This site on an ImmA/IrrE family metallo-endopeptidase from Bacillaceae posed a mixed chemical problem. Its strands and loops intersperse carboxylates and amides, which are costly to bury without partners, with small nonpolar patches that call for close packing. The binder was an antibody Fv.

Target sequence: MIPKQVKVAGLNYVVEEKPYVGINNNKNFLGACDYDQTTIEILENISDERKEEVFVHELTHAIFEAAGYDEQDEEMINRLGKVLNQVLKDNPNMLSERKSPPELETGGETVKAIQKSLLEAERKEARIKGMR

Starting design: VH: DVQLQESGPSLVKPSQTLSLTCSVTGDSVSSQPWSWIRKFPGNRLEYMGFVTPRGKVYYNPSLKSRISITRDTSKNQYYLDLNSVTTEDTATYYCANLRRDYWGQGTLVTVSA VL: DIVLTQSPATLSVTPGNSVSLSCRASQSVSFDLHWYQQKSHESPRLLIKYAYLLESGIPSRFSGSGSGTDFTLSINSVETEDFGMYFCQQKKSYPFTFGGGTKLEIK

Folding the sequences together gives this model.
């Protein structure tokens, strides 16, 4: 099950499931990460297990962006994302909470945002990455 | 619990600059994108523009020569400035984050001589 | 700019009956069509995203359908709390645009 939001280096990313995901006028994506809108988009009509893979892939993009990597190798992101997904599934509580139980995406605030970054994708192509 | 509150004058004279403040509570103004939207008499809505977490701005082309959206992270506020207003700019102005469905309550600004 | 034309402009209905609201786009917006409700003295509220996906907390009597240029918001068994304005919005192409709205009022 994927969260509805995730915090990445102080940025609140909303996670949206969509009937289609397009980047730069290309509609053949399973997911996308929009850095300007702090949004992770995931194709709605795929299995839950596939959604988790796509989510971790797009989360990996957001992490690299937050770490200052303006250019990201999609093959590297894909490979890292797959292994990271497995690590997270195999180790669900490896970083023990020191506070209240984590507020999962359903715990308080579900954030919805508009897709205006896609309208500007042509100007911001380097700002959107996605899994095919 | 993110809340948005507009503030500013309710009456502005033609040719002046309309200036509004949106106060954000419950999260940092620098952690999310923020928008301005207005509703004209007769219920037409117009998306005016937004500012990204990095401070980059996107304006509706119909307004781009007159509009400015800025932020003050220390006050946790963002701002709308609309220059050279006419009576056609009379509207209810909303601060918003549409992807998260956050809206302020709206403030009516009347442009009248 | 993509123009969204909503019809009818006003729709009078007796509570308990069902209604359909139309939104037509001047060019394809695929599924990137969203529906908002605005009651008197309130801010807009998202009802339906991406043509048919019901927003969390919205009653199941609301539903959306369509793609491309022709979209419908349906309300089964209208309740007194449903009266107000309904707007469609496209998020396919910047600037995002809204329809002119449909006023749902008691008959």
């Amino acid at each position: 099950m994927i969260p509805k939001q995730v915090k990445v280096a102080g940025l609140n990313y909303v996670v949206e499931e969509k009937p289609y995901v397009g980047i730069n006028n290309n509609k053949n994506f399973l997911g996308a990460c929009d850095y300007d809108q702090t949004t992770i988009e995931i194709l709605e009509n795929i299995s839950d297990e596939r959604k988790e893979e796509v989510f971790v892939h797009e989360l990996t993009h957001a992490i690299f962006e937050a770490a200052g990597y303006d250019e990201q190798d999609e093959e590297m992101i894909n490979r890292l994302g797959k292994v990271l997904n497995q690590v997270l599934k195999d180790n669900p509580n490896m970083l023990s909470e020191r506070k209240s139980p984590p507020e999962l995406e359903t715990g308080g605030e579900t954030v919805k945002a508009i897709q205006k970054s896609l309208l500007e994708a042509e100007r911001k192509e380097a700002r959107i990455k996605g899994m095919r | 619990d993110v809340q948005l509150q507009e503030s500013g004058p309710s009456l502005v004279k033609p040719s002046q600059t309309l200036s509004l403040t949106c106060s954000v509570t419950g999260d940092s103004v620098s952690s999310q994108p923020w928008s301005w939207i207005r509703k004209f008499p007769g219920n037409r809505l117009e998306y005016m523009g937004f500012v990204t977490p990095r401070g980059k701005v996107y304006y509706n082309p119909s307004l781009k020569s007159r509009i400015s959206i800025t932020r003050d992270t220390s006050k946790n506020q963002y701002y709308l400035d609309l220059n050279s207003v006419t009576t056609e700019d009379t509207a209810t102005y909303y601060c918003a984050n549409l992807r998260r469905d956050y809206w302020g309550q709206g403030t009516l600004v009347t442009v009248s001589a | 700019d993509i123009v969204l034309t909503q019809s009818p402009a006003t729709l009078s209905v007796t509570p308990g009956n069902s209604v359909s609201l139309s939104c037509r786009a001047s060019q394809s917006v695929s599924f990137d069509l969203h529906w908002y409700q605005q009651k008197s003295h309130e801010s807009p509220r998202l009802l339906i995203k991406y043509a048919y996906l019901l927003e969390s907390g919205i009653p199941s009597r609301f539903s959306g359908s369509g793609s491309g240029t022709d979209f419908t918001l349906s309300i089964n068994s209208v309740e007194t709390e449903d009266f107000g304005m309904y707007f469609c919005q496209q998020k396919k192409s910047y600037p995002f645009t809204f329809g002119g709205g449909t006023k749902l009022e008691i008959k």

All structures and outcomes reflect a computational prediction of the interface; none was measured. Numbering is sequential along each chain, with H: and L: marking the binder's heavy and light chains and target residues left unprefixed. Each variant was compared with the best design so far, termed the reference.

Initially, CDR-H1 lay against N12, CDR-H2 against D36–T38, and CDR-L1 and CDR-L2 around P19. CDR-H3 contacted the strands and, with CDR-L3, a segment around I114.

## Variant 1

L:F31N ranked lower than the starting design and was dropped. In CDR-L1, L:F31 had rested against P19 and Y20. A small amide would probably replace this ring packing poorly, although the variant could not be placed reliably enough to check.

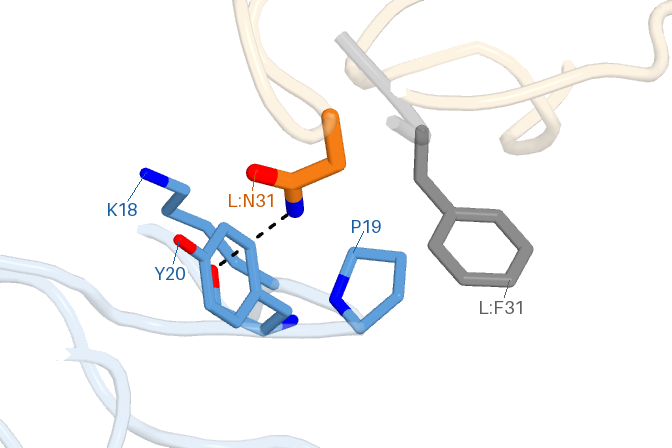
L:F31N beside K18, P19 and Y20, with the old side chain in gray, the new one in orange and target residues in blue. These views use one predicted model apiece and draw its polar contacts as dashes; only those that persist from model to model count as bonds in the text.

## Variant 2

H:S35R/L:Y94W was predicted to be deleterious. H:S35 in CDR-H1 had made no consistent target contact, and L:Y94 in CDR-L3 had only grazed E120. Both mutations added bulk, but the resulting pose was uncertain, and the old contacts did not explain the decline.

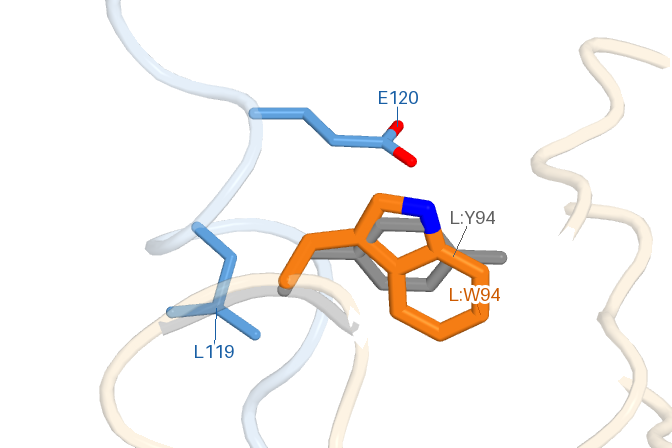
L:Y94W near L119 and E120, with the variant overlaid on the earlier pose.

## Variant 3

L:Y52W also ranked below the reference. The CDR-L2 tyrosine had packed against P19 and hydrogen-bonded to E44. Tryptophan is larger and lacks the hydroxyl, so it may have been unable to serve both roles; no dependable pose was obtained.

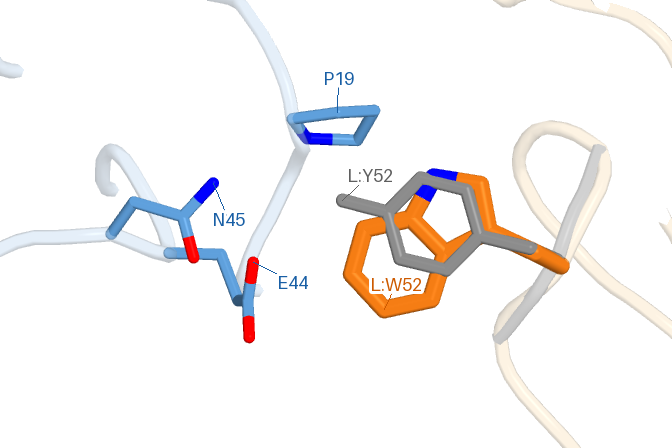
L:Y52W near P19, E44 and N45, superimposed on the earlier pose.

## Variant 4

The prediction for H:P33S/L:Y94F was deleterious. H:P33 in CDR-H1 had leaned on Q37, and serine offers less nonpolar surface and less backbone restraint. L:Y94F removed a hydroxyl at the edge of the interface. With the complex poorly defined, neither mutation could be singled out.

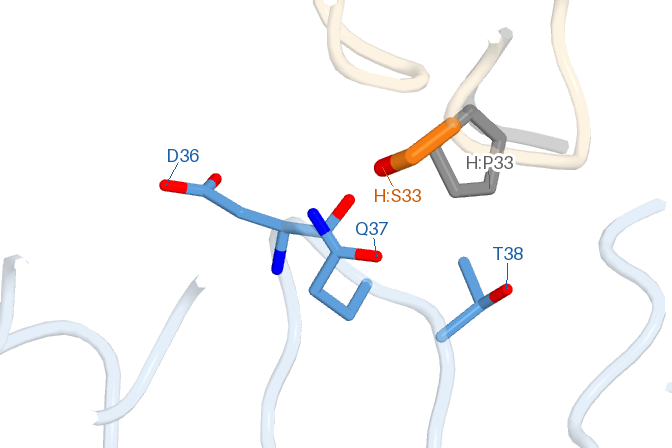
H:P33S near D36, Q37 and T38, with the variant placed on the earlier pose.

## Variant 5

H:S31G/H:P53S ranked lower, leaving the starting design as the reference. H:S31 had formed a main-chain hydrogen bond with N12, while H:P53 in CDR-H2 had packed against L11 and T38. Glycine can in principle keep such a bond, but both mutations could loosen their loops, and serine is a poor partner for leucine. No reliable pose was available to test these ideas.

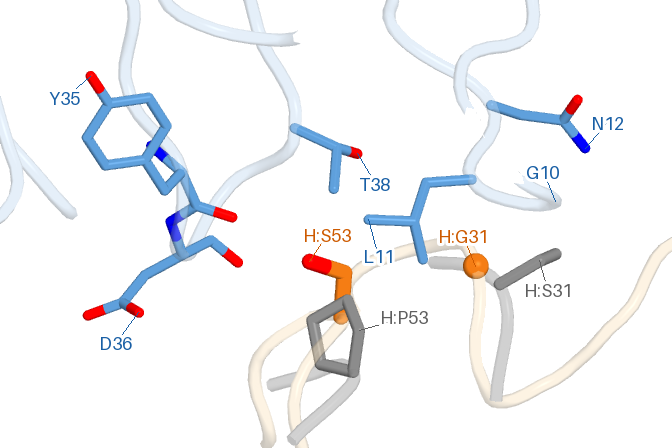
H:S31G/H:P53S overlaid on the earlier pose, near G10–N12, Y35, D36 and T38.

## Variant 6

L:L53Q was predicted to be beneficial and became the reference. The CDR-L2 leucine had only brushed E17, P19 and E44, whereas glutamine hydrogen-bonded to the E17 backbone and to E44. Neighboring L:Y52 gained packing against E44. An amide plausibly suited these polar groups better than a hydrocarbon, but the pose also shifted, so the benefit may not have been purely local.

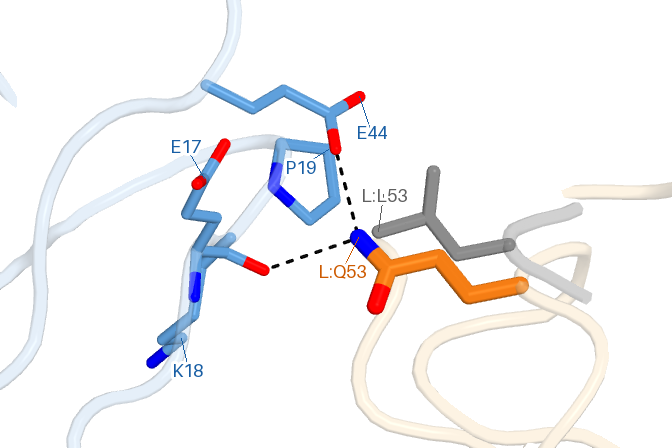
L:L53Q with E17, K18, P19 and E44.

## Variant 7

H:T52N/H:R99K/L:F96W ranked higher, and all three mutations were carried forward. In CDR-H2, H:N52 kept threonine's packing against D36 and added a hydrogen bond to it. In CDR-H3, H:K99 preserved arginine's salt bridge with E16 and its packing against Q37 and T39. In CDR-L3, L:F96 had lacked a stable contact in the shifted pose, while the larger L:W96 reached Q37.

H:F50 moved its packing from Q37 to D36, which also gained contact with H:K56 but lost its interactions with H:Y58. L:D32 formed a salt bridge with K18. A better fit around D36 and Q37 was a reasonable explanation, although no mutation was tested alone.

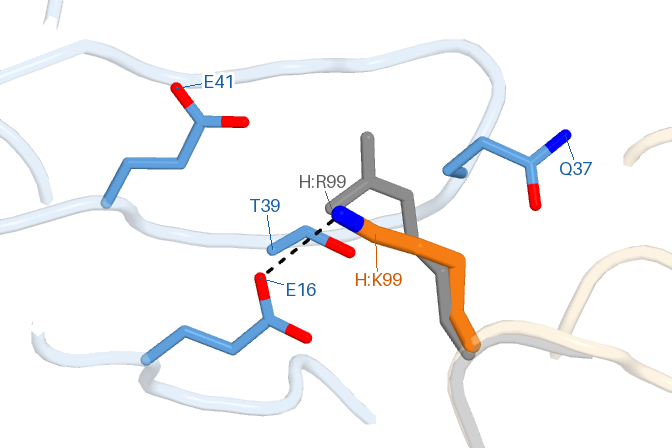
H:R99K near E16, Q37, T39 and E41, with the old binder overlaid on the new pose.

## Variant 8

H:F50L/L:Y52G was predicted to be strongly deleterious and was discarded. In CDR-H2, leucine gave up phenylalanine's packing against D36 and made only marginal contact with Q37. Glycine lost both the P19 packing and the E44 hydrogen bond of L:Y52. The H:K56–D36 contact and L:D32–K18 salt bridge also disappeared. Removing aromatic surface from both chains probably thinned the interface, though the share of each mutation was unresolved.

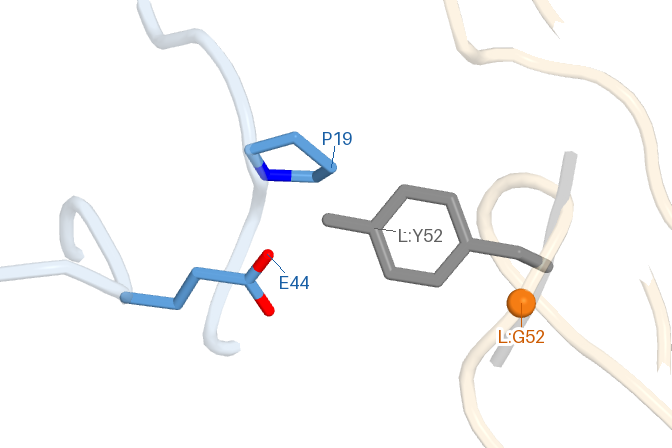
L:Y52G beside P19 and E44.

## Variant 9

L:S30I/L:K91V ranked above the reference and replaced it. In CDR-L1, serine had scarcely reached Y20, whereas isoleucine packed against it. Neither lysine nor valine at L:91 in CDR-L3 engaged the target consistently, but framework residue L:K49 gained a salt bridge with E16. The improvement could have come from nonpolar cover for Y20, an indirect effect of removing the lysine, or both.

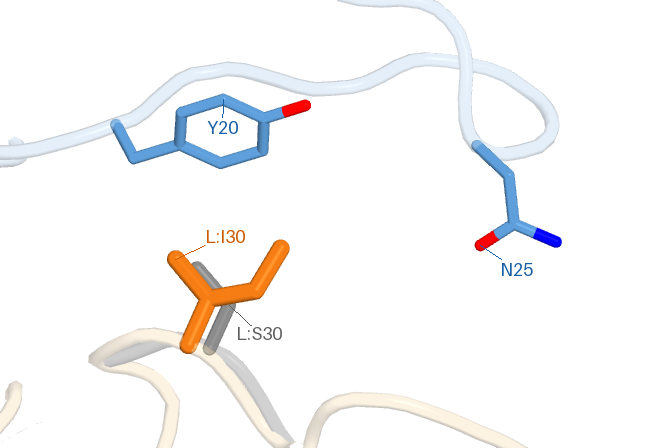
L:S30I with Y20 and N25.

## Variant 10

H:S31E/H:K99H/L:Y94S ranked lower and was not retained. H:E31 kept the main-chain bond to N12 and added a salt bridge with K7, packing against G10 and further hydrogen bonding to N12. H:H99 still packed against Q37 and T39, but exchanged the E16 salt bridge for a hydrogen bond to Q37. L:S94 lost the hydrogen bond that L:Y94 by then made to Q37.

The H:D27–N12, H:P33–T38 and H:R54–D70 contacts were lost as well. Histidine is mostly uncharged at neutral pH and was probably a poor counterpart to E16; collectively, the losses appeared to outweigh the gains.

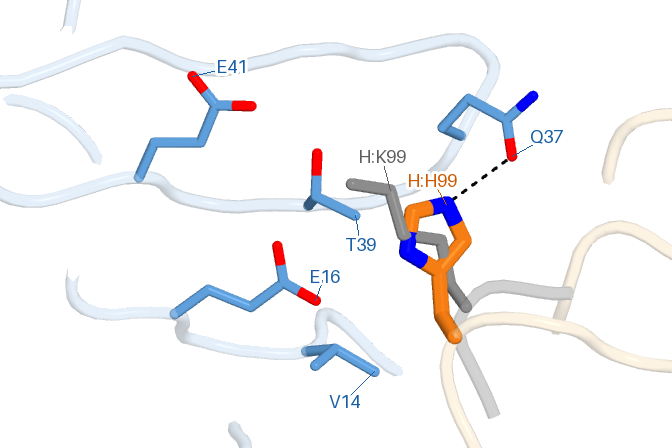
H:K99H among V14, E16, Q37, T39 and E41.

## Variant 11

H:P33K/L:W96S fell far below the reference in rank. H:P33 had nestled against D36, Q37 and T38, and L:W96 against Q37. The variant had no trustworthy placement. A long, charged side chain in place of compact proline, together with loss of the indole, may have disrupted packing around Q37 from both chains.

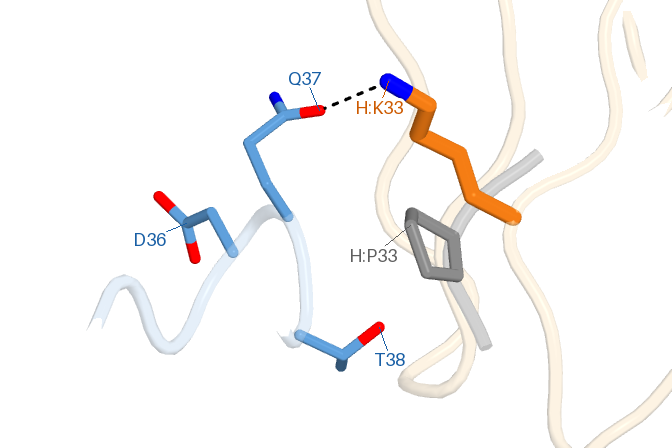
H:P33K with D36, Q37 and T38.

## Variant 12

A deleterious effect was predicted for H:D27E/H:S31N/L:Y52R. In CDR-H1, H:E27 and H:N31 preserved the hydrogen bonds to N12, and H:N31 additionally packed against G10 and bonded to its backbone. L:R52 formed a salt bridge with E44 but lost tyrosine's packing against P19 and E44. Together with the tryptophan and glycine variants, this suggested that tyrosine's pairing of ring and hydroxyl suited L:52, although only L:Y52W isolated that position.

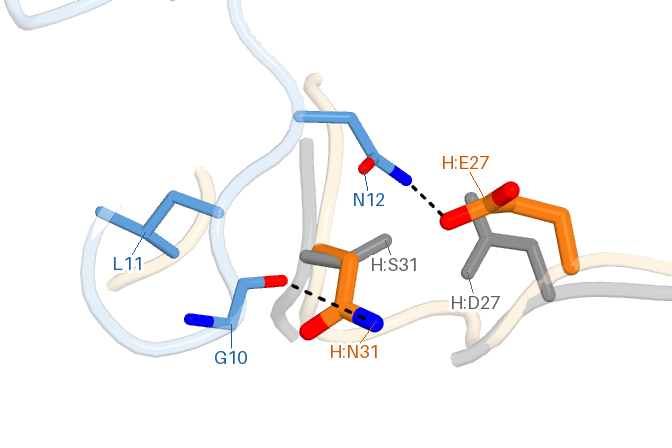
H:D27E/H:S31N beside G10, L11 and N12.

## Variant 13

H:P53R ranked much lower, and the reference was kept. Arginine retained contact with L11, hydrogen-bonded to the Y35 backbone and formed a salt bridge with E65, but packing against T38 was lost and the binder shifted. The new polar contacts apparently could not compensate for proline's compact shape or rigidity, a reading consistent with the earlier variant containing H:P53S.

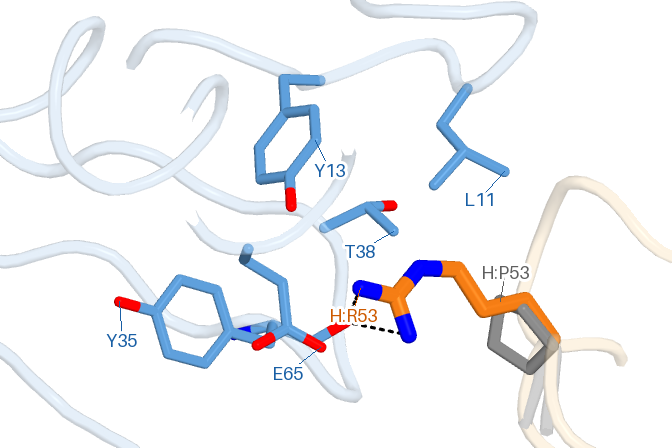
H:P53R near L11, Y13, Y35, T38 and E65, with the old binder superimposed on the new pose.

## Variant 14

H:F50E/H:R100I/L:K92L was predicted to be highly deleterious. H:E50 hydrogen-bonded to Q37 instead of packing against D36. In CDR-H3, H:R100 had bonded to the N12 backbone and packed against V14, whereas isoleucine merely skimmed Q5 and V14. L:K92L in CDR-L3 removed a faint contact with N25.

H:N52 also traded its previous D36 interactions for a bond to that residue's backbone, and H:P33 lost T38. A carboxylate introduced near D36 and the loss of arginine's reach were both plausible, inseparable causes.

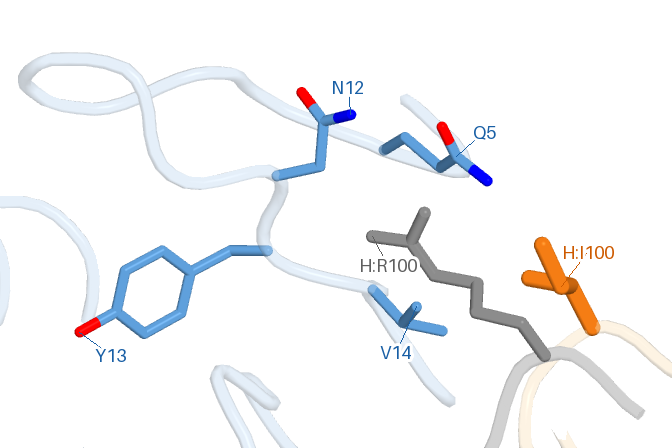
H:R100I with Q5, N12, Y13 and V14.

## Final design and predicted preferences

Variant 9 was the best design overall, carrying H:T52N/H:R99K/L:S30I/L:L53Q/L:K91V/L:F96W. It ranked far higher than the start, and its interface was predicted with confidence.

Final design: VH: DVQLQESGPSLVKPSQTLSLTCSVTGDSVSSQPWSWIRKFPGNRLEYMGFVNPRGKVYYNPSLKSRISITRDTSKNQYYLDLNSVTTEDTATYYCANLKRDYWGQGTLVTVSA VL: DIVLTQSPATLSVTPGNSVSLSCRASQSVIFDLHWYQQKSHESPRLLIKYAYQLESGIPSRFSGSGSGTDFTLSINSVETEDFGMYFCQQVKSYPWTFGGGTKLEIK

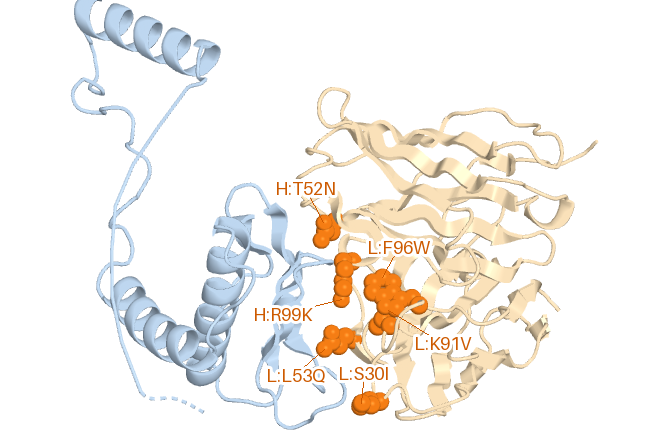
The final complex, with the target in pale blue, the binder in pale orange and side chains that differ from the start as orange spheres.

The predictions favored amides and positive charges opposite the target's acidic groups. The clearest case was glutamine at L:53, facing E44 and the E17 backbone. Asparagine at H:52, facing D36, was supported only in combination. In the final model, H:K99 and L:K49 paired with E16, H:K56 with D36, and H:R54 with E65 and D70, while H:D27, the H:31 backbone and H:R100 hydrogen-bonded to N12.

The favored packing came from prolines at H:33 and H:53 against D36–T38 and L11, aromatic rings at H:50 and L:96 against D36 and Q37, and L:I30, L:F31, L:Y50 and L:Y52 around P19 and Y20. Replacing either proline, L:F31 or L:Y52 was disfavored, as were combinations that removed the ring at H:50 or L:96 or the charge at H:99 or H:100. Variants that gained a salt bridge while giving up such packing still ranked lower.